Tuning a minibinder against an N-acetyltransferase domain-containing protein

The starting design is a 66-residue minibinder with three helices, set against an N-acetyltransferase domain-containing protein from Pteriomorphia.

Target sequence: MLLKESRPFITSLPMVDTLVTGKHVIIDYMTERQFSETYLMIQEAAERGDGFGVDEFLNENLFREELIGSDCFVITCKETGELLASFMLAVSKFYRGASSVVDPFIIVKSTARGQGLGLFAMLKAIDFSKRLGYEAMYVDTFTNNVALLHILKKIGGFQQVGLLPVGGKMKNGEIVGSVIFYMELSNDCT

Starting design: MRFSEAEKKALKKFFRKLLPEFKRIEEKSPDEITPEERAFLEAFDAFADFLRRYDPFLLNSFLRDD

Predicted starting complex, target first:
């Protein structure tokens, strides 16, 4: 994999799109206010044991530090401005010495579930990762994250390449595994 | 952080002044882009990448219309 001197950015935002339900959404770069909102959504998910480990991000500043160098986006309701989902594209920690491999991070607001936002956000994450010049994607998720596992199978093109038997700890004390999937991004189109 | 709020505001003004030209050139077919325009695109990408590495939201705040 080649090191890039600098990564491009997305110039076509804000982008208007439509969910499978017919709801109109706007995709744009995340603001600081929306980051704070995203953090609260993540804390709420961790309370439920839904894709995040106990104390994974103890405070907003630790979460902010994890996102330095990442590209962060939001999906909002066009009519109300309500934050529906967020996706963050970071350099993967599974690869040494290069920045060409992306690790996507997706969260859907709990009250906005059931509208296909998870699949929608993952498809945008893949498309935006290609536009940002990433050549490959590693997705890791807890073995109990049934929703994300279903989304990855539905999209296709992900190959399971690993399993960490001790992947994380849920709020209830349960130890869950973490599965690792791979997708190549660079091969097919510009 | 090394930049004051005044310095960030000045950087944003500079970034936003150049952004329309970046977009204009970026929309061209690759064989229509001059070597000078290519150098500008690369320099602007480097500037944007610096902002991305400074903190998670500086580049975002420069790109958003508010």
């Amino acid at each position: 994999m080649l090191l890039k001197e600098s990564r491009p950015f997305i110039t076509s935002l804000p982008m208007v799109d439509t969910l499978v339900t017919g709801k109109h959404v706007i995709i744009d770069y995340m603001t600081e206010r929306q980051f704070s909102e995203t953090y609260l959504m993540i804390q709420e998910a961790a309370e439920r044991g839904d894709g995040f480990g106990v104390d994974e991000f103890l405070n907003e500043n630790l979460f902010r530090e994890e996102l330095i160098g990442s590209d962060c986006f939001v999906i909002t309701c066009k009519e109300t401005g309500e934050l529906l989902a967020s996706f963050m594209l970071a350099v993967s920690k599974f690869y040494r010495g290069a920045s060409s491999v992306v690790d996507p991070f997706i969260i859907v607001k709990s009250t906005a579930r059931g509208q296909g936002l998870g699949l929608f956000a993952m498809l945008k994450a893949i498309d935006f990762s290609k536009r940002l010049g990433y050549e490959a994607m590693y997705v890791d998720t807890f073995t109990n994250n049934v929703a994300l596992l279903h989304i990855l199978k539905k999209i296709g093109g992900f190959q399971q390449v690993g399993l960490l038997p001790v992947g994380g700890k849920m709020k209830n004390g349960e130890i869950v595994g973490s599965v690792i999937f791979y997708m190549e991004l660079s091969n097919d189109c510009t | 952080m090394r930049f004051s709020e005044a310095e960030k505001k000045a950087l944003k003004k500079f970034f936003r002044k150049l952004l329309p030209e970046f977009k204009r050139i970026e929309e061209k077919s690759p064989d229509e882009i001059t070597p000078e325009e290519r150098a500008f695109l690369e320099a602007f990408d480097a500037f944007a990448d610096f902002l991305r590495r400074y903190d998670p939201f500086l580049l975002n705040s420069f790109l958003r219309d508010d």

The binder's L19, F22, F44, A48 and L63 gather around F9 in a target loop. From helix 2, binder R52 reaches target D71 and nearby backbone, while the binder's C-terminal stretch lies along target Y29, M30 and F35. All structures and binding effects here are computed rather than measured, so they may be mistaken. Each trial makes one or more swaps in the incumbent, the best design so far.

1. Problem: If K23H, A48D and D49G were the only differences from the incumbent, would binding remain the same? Solution: No, it is predicted to fall sharply. Originally, K23 in helix 1 touches target T11, while A48 and D49 in helix 2 touch target F9 and S6, respectively. The variant cannot be placed reliably. A charge beside F9 and a helix-loosening glycine are plausible causes, though neither is tested alone.

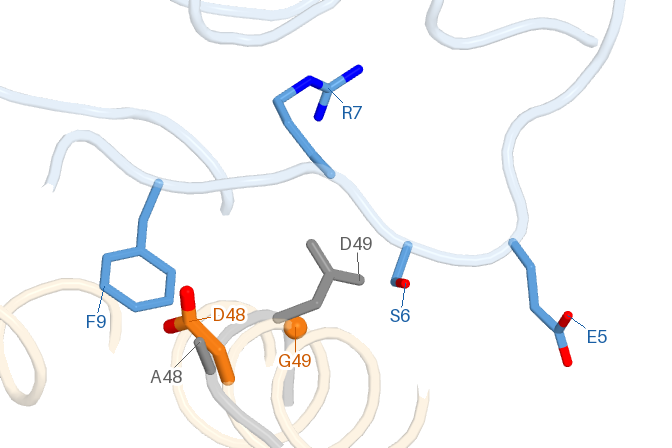
A48D and D49G laid onto the earlier pose near target S6 and F9, with old side chains gray, new ones orange and target residues blue. Each close-up shows one of several predicted models, with close polar atoms joined by dashes; the discussion ignores those that don't recur across predictions.

2. Problem: What is the effect of R52Q, F57E and L63Y on binding? Solution: Strongly negative, the prediction says. Binder R52 normally forms a salt bridge with target D71, loop residue F57 rests on target M30, E32, F35 and R64, and L63 in helix 3 meets target F9 and Y29. No convincing pose remains, perhaps because glutamine lacks the bridging charge and glutamate repels E32.

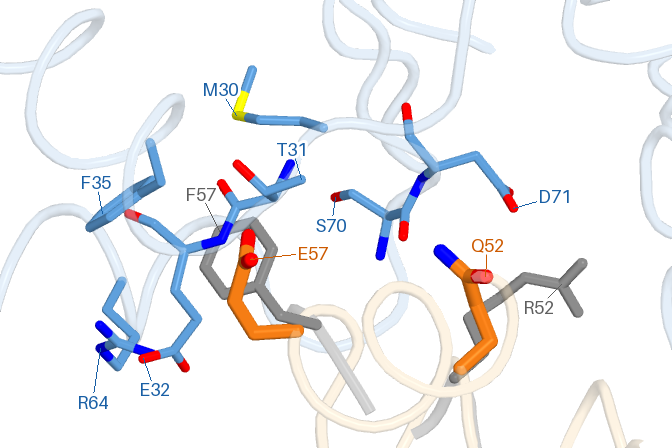
R52Q and F57E overlaid on the earlier pose, with target E32, F35 and D71.

3. Problem: With F50I, does the binder become less sticky toward the target? Solution: No, it is modelled as about equally sticky. Neither side chain at this helix 2 position keeps a steady hold on the target, so exchanging one hydrophobic group for another appears to matter little.

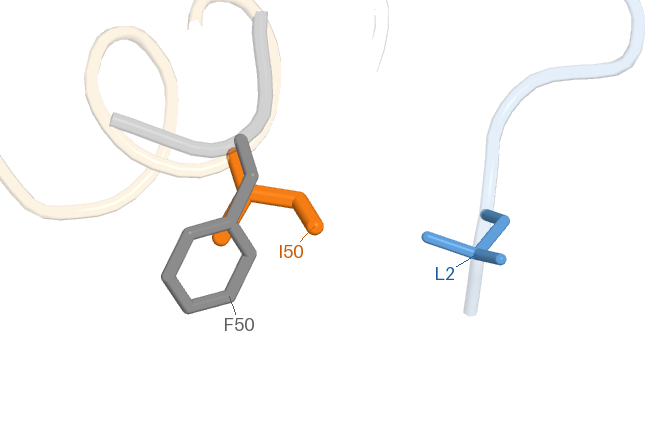
F50I with target L2.

4. Problem: True or false: A46K would cost the binder some binding. Solution: False; predicted binding is retained. Alanine and lysine alike only graze target S6 from helix 2, which probably leaves the new charge in water. The starting design is still the incumbent.

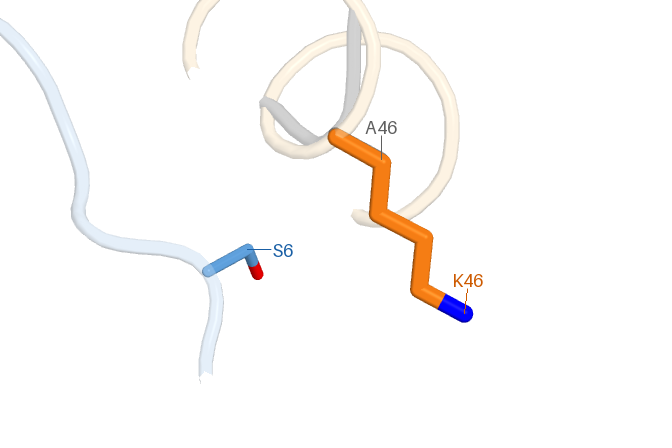
A46K beside target S6.

5. Problem: Should D45I be considered a downgrade from the incumbent? Solution: No, a predicted upgrade. The aspartate in helix 2 only skims target S6 through F9, whereas isoleucine settles against S6 and P8. A branched hydrocarbon likely suits the proline ring better than a carboxylate that prefers to stay hydrated. D45I is carried forward.

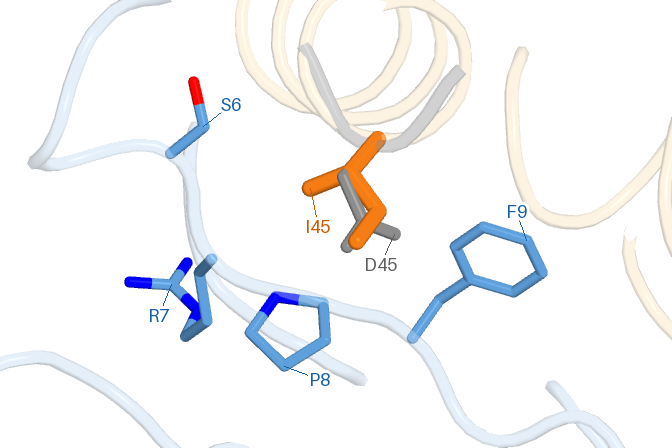
D45I alongside target S6, R7, P8 and F9.

6. Problem: If only A46V, R53Y and L63A were changed, would binding stay the same? Solution: No, it is expected to decrease. V46 still just brushes target S6. In helix 2, Y53 replaces a positive charge near target R7 and leans on target G69. A63 still reaches target F9 and Y29, though alanine offers less surface to bury. Binder F15 and L59 gain contact with F9, and binder R64 loses its hydrogen bond to target Q34. No single swap can be blamed.

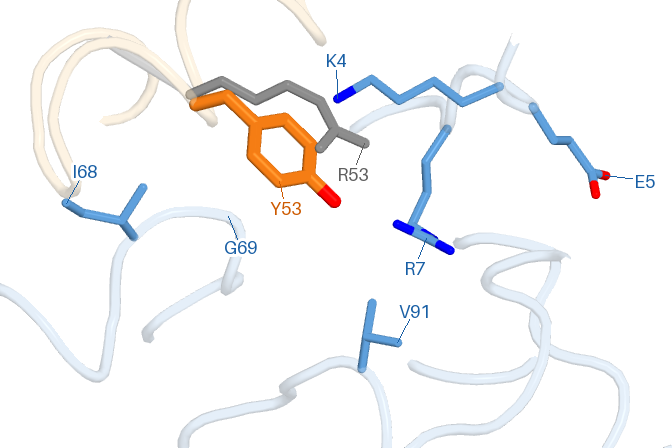
R53Y among target E5, R7, I68 and G69.

7. Problem: What is the effect of F57L on binding? Solution: Positive, as computed. Leucine keeps this loop position's contacts with target M30, E32 and F35 but lets go of target R64. The binder's own R64 loses its hydrogen bond to target Q34. The smaller side chain may fit more comfortably, although the contacts do not explain the gain. F57L joins D45I in the incumbent.

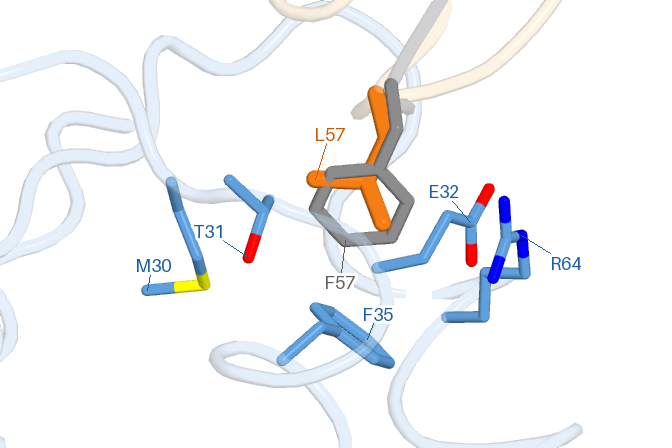
F57L with target M30, E32, F35 and R64.

8. Problem: Do F44L, D49N and L51I together make the binder less sticky? Solution: No, it is predicted to become stickier. All three lie in helix 2. Where D49 rests on target S6, N49 lies against target E5 and R7 and hydrogen-bonds to their backbone. L44 keeps the contact with target F9, and position 51 still has no lasting target partner. Binder F15 gains contact with F9, while binder R52 loses some packing around target G69 through D71. Asparagine's ability to donate hydrogen bonds may help, but the credit belongs to the set, and all three are carried forward.

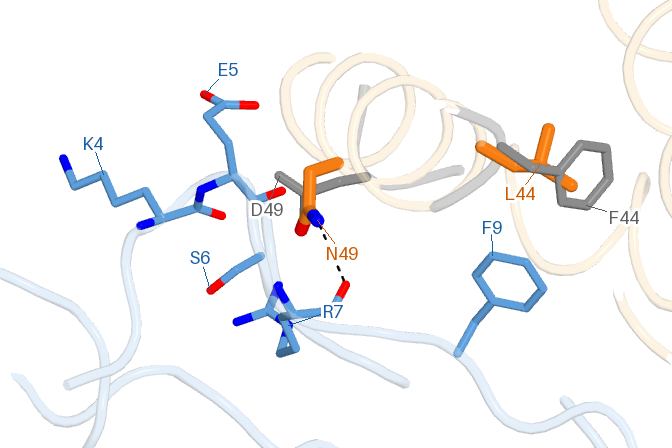
D49N and F44L with target E5, S6, R7 and F9.

9. Problem: True or false: N60S would cost some binding. Solution: False; modelled binding holds about steady. In helix 3, serine keeps the contact with target Y29 but drops asparagine's hydrogen bonds to the backbone of target M30 and C72. Those bonds seem dispensable, though without a gain the incumbent keeps N60.

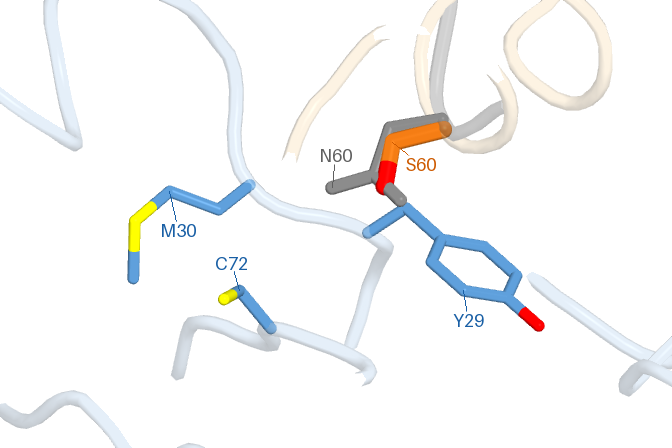
N60S near target Y29, M30 and C72.

10. Problem: Is the binder swap R64L a downgrade? Solution: No, essentially a lateral move in predicted binding. Leucine in the binder's tail still touches target Y29 and T31, but gives up the salt bridge to target D28 and the hydrogen bond to Y29's backbone. Such polar links may earn little where water competes for them. The swap is not kept.

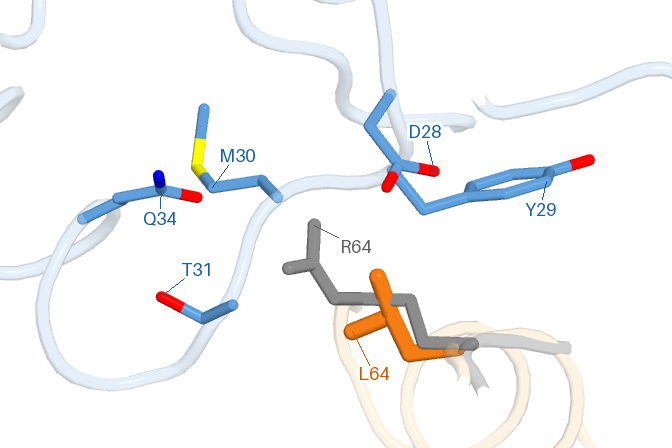
Binder R64L with target D28, Y29 and T31.

11. Problem: If R53E were the only difference from the incumbent, would binding remain the same? Solution: Yes, it is expected to stay about the same. In this incumbent, R53 forms a salt bridge with target E5, whereas glutamate merely skims target I68. Tolerance of a full charge reversal suggests that the bridge adds little. R53 stays.

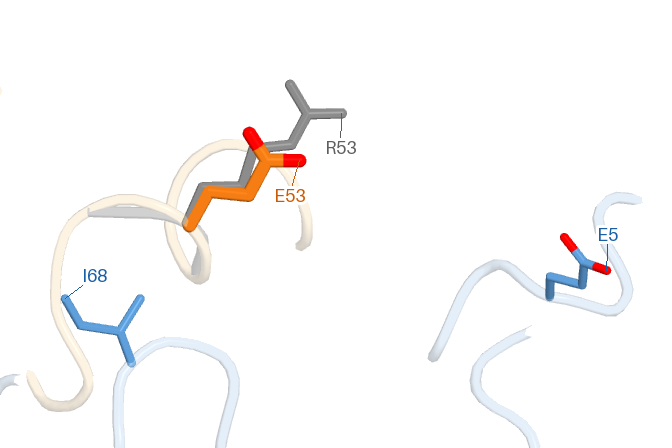
R53E with target E5 and I68.

12. Problem: What is the effect of R52D on binding, in brief? Solution: Strongly negative in the prediction. Arginine ties two target segments together, hydrogen-bonding to the backbone of R7 and P8 while pairing with D71, and its own backbone bonds to target G69. Aspartate loses these links and puts a negative charge near D71. Binder N49 also loses much of its hold on target E5 and R7. Both reach and positive charge probably matter here.

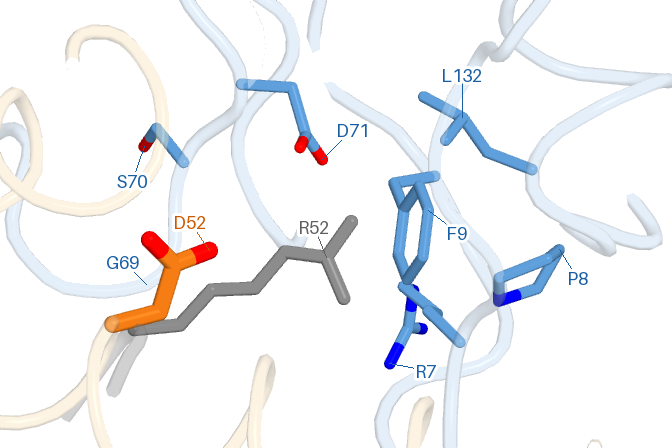
R52D amid target R7, P8, G69 and D71.

13. Problem: With F22W, R52M and L57Y, does the binder become less sticky? Solution: Yes, far less sticky as modelled. In the incumbent, F22 in helix 1 covers target F9 and T11, R52 pairs with target D71, and L57 meets target M30, E32 and F35. The variant has no dependable pose to inspect. Methionine cannot reproduce arginine's polar links, which fits trial 12, but the two larger rings could also crowd the interface.

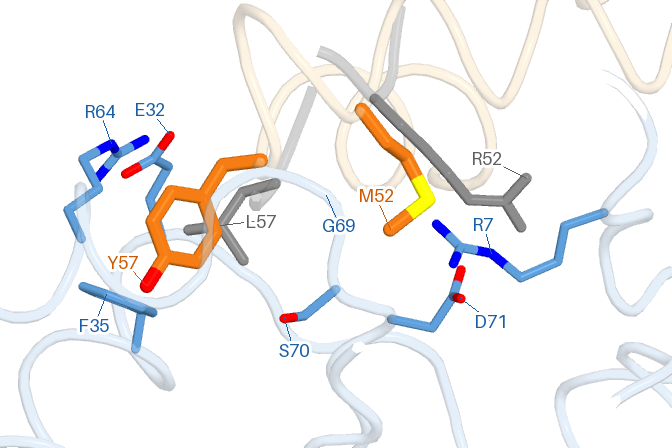
R52M and L57Y superimposed on the earlier pose, with target R7, E32, F35 and D71.

14. Problem: True or false: P56K would cost the binder some binding. Solution: True, and the predicted loss is large. Proline, in the loop after helix 2, nestles against target R64, L67 and I68. Lysine hydrogen-bonds to the backbone of target R64 and L67 and touches target L67, S70 and C72. Its binder neighbours give ground, however: R52 loses its backbone bond to target G69, D55 its salt bridge to target R64, and L57 its contact with target M30. Proline's rigidity may be what holds this stretch in position.

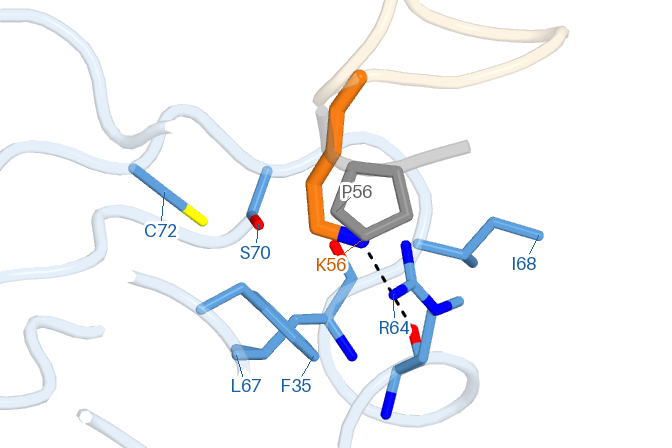
P56K with target R64, L67, I68, S70 and C72.

15. Problem: Should F50I, made in the present incumbent, count as a downgrade? Solution: No, it is computed to be a lateral move again. Position 50 still has no steady target contact. Binder N49 stops packing against target E5, apparently at little cost, and F50 remains.

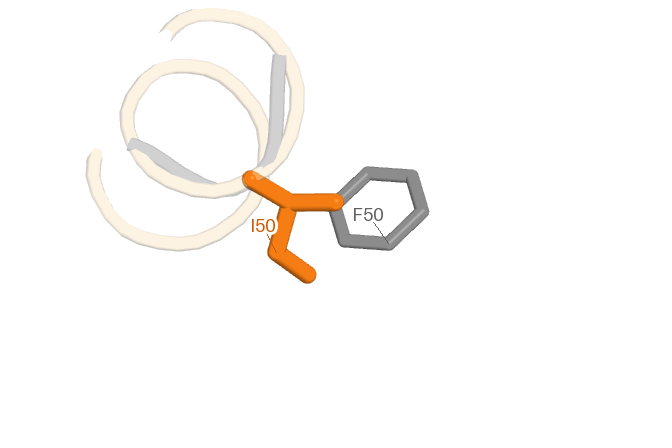
F50I, with no target residue close enough to draw.

16. Problem: With K23R, R52H and N60A as the only differences, would binding be unchanged? Solution: No, it is predicted to drop steeply. H52 hydrogen-bonds to target D71 and the S70 backbone, but no longer spans the gap to target R7 and P8. R23 scarcely reaches target T11, and A60 keeps only its contact with target Y29. Binder L19, I45 and N49 also lose links to target F9, S6 and E5, respectively. Histidine may be too short to secure that target loop, though its effect is not isolated.

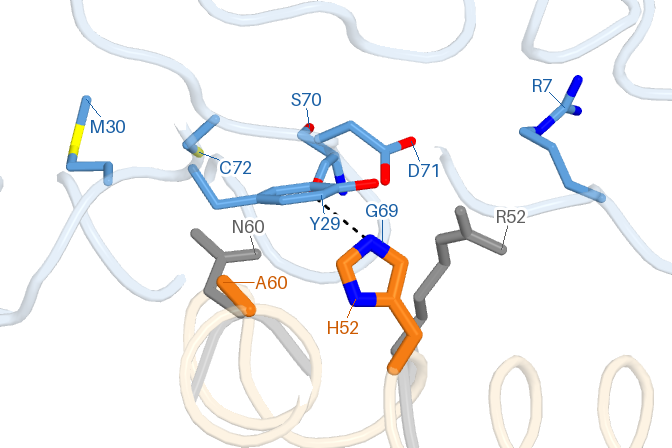
R52H and N60A with target R7, Y29, M30, S70 and D71.

17. Problem: What does R53Y alone do to binding? Solution: Neutral, by prediction. Tyrosine trades the salt bridge with target E5 for a hydrogen bond to target R7 and contact with target G69. Binder R52 gains packing against G69 and binder L57 against target R64, while binder P56 slips off target R64 and L67. This hints that A46V or L63A drives the loss in trial 6, although the incumbent differs. R53Y is not kept.

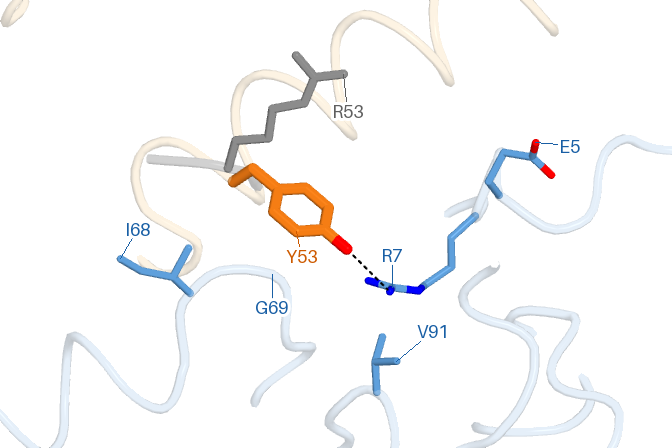
R53Y near target E5, R7 and G69.

The best design overall comes from trial 8 and carries F44L, D45I, D49N, L51I and F57L. It is predicted to bind far better than the start, with a confidently modelled interface.

Final design: MRFSEAEKKALKKFFRKLLPEFKRIEEKSPDEITPEERAFLEALIAFANFIRRYDPLLLNSFLRDD

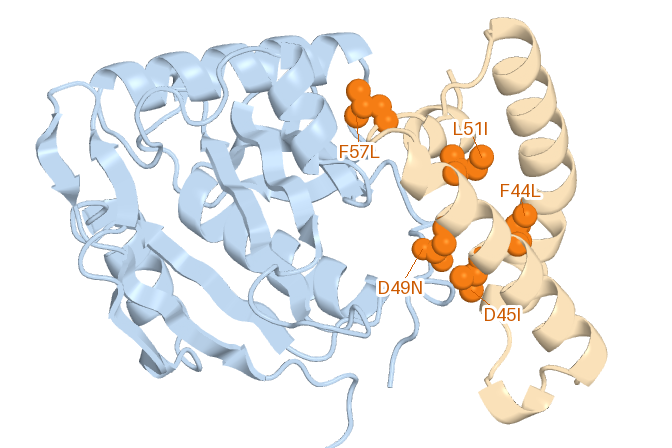
The final complex, with the target pale blue, the binder pale orange and side chains that differ from the start as orange spheres.

The predictions favor arginine at binder position 52, linking target D71 to the backbone of target R7 and P8, and proline at 56 against target R64, L67 and I68. They favor isoleucine over aspartate at 45, beside target P8, and leucine over phenylalanine at 57, beside target M30 and F35. The preferred design also surrounds target F9 with hydrophobic side chains at binder positions 15, 19, 22, 44, 48 and 63, and offers the target backbone an asparagine at 49, though support for these choices comes from contacts and grouped swaps.

Binder positions 46, 50, 53, 60 and 64 tolerate the single swaps tried, even where salt bridges or hydrogen bonds disappear. The predictions argue against replacing R52 or putting lysine at 56 and, more tentatively, against acids at 48 or 57, glycine at 49, bulkier rings at 22 or 57, and trimming L63 to alanine.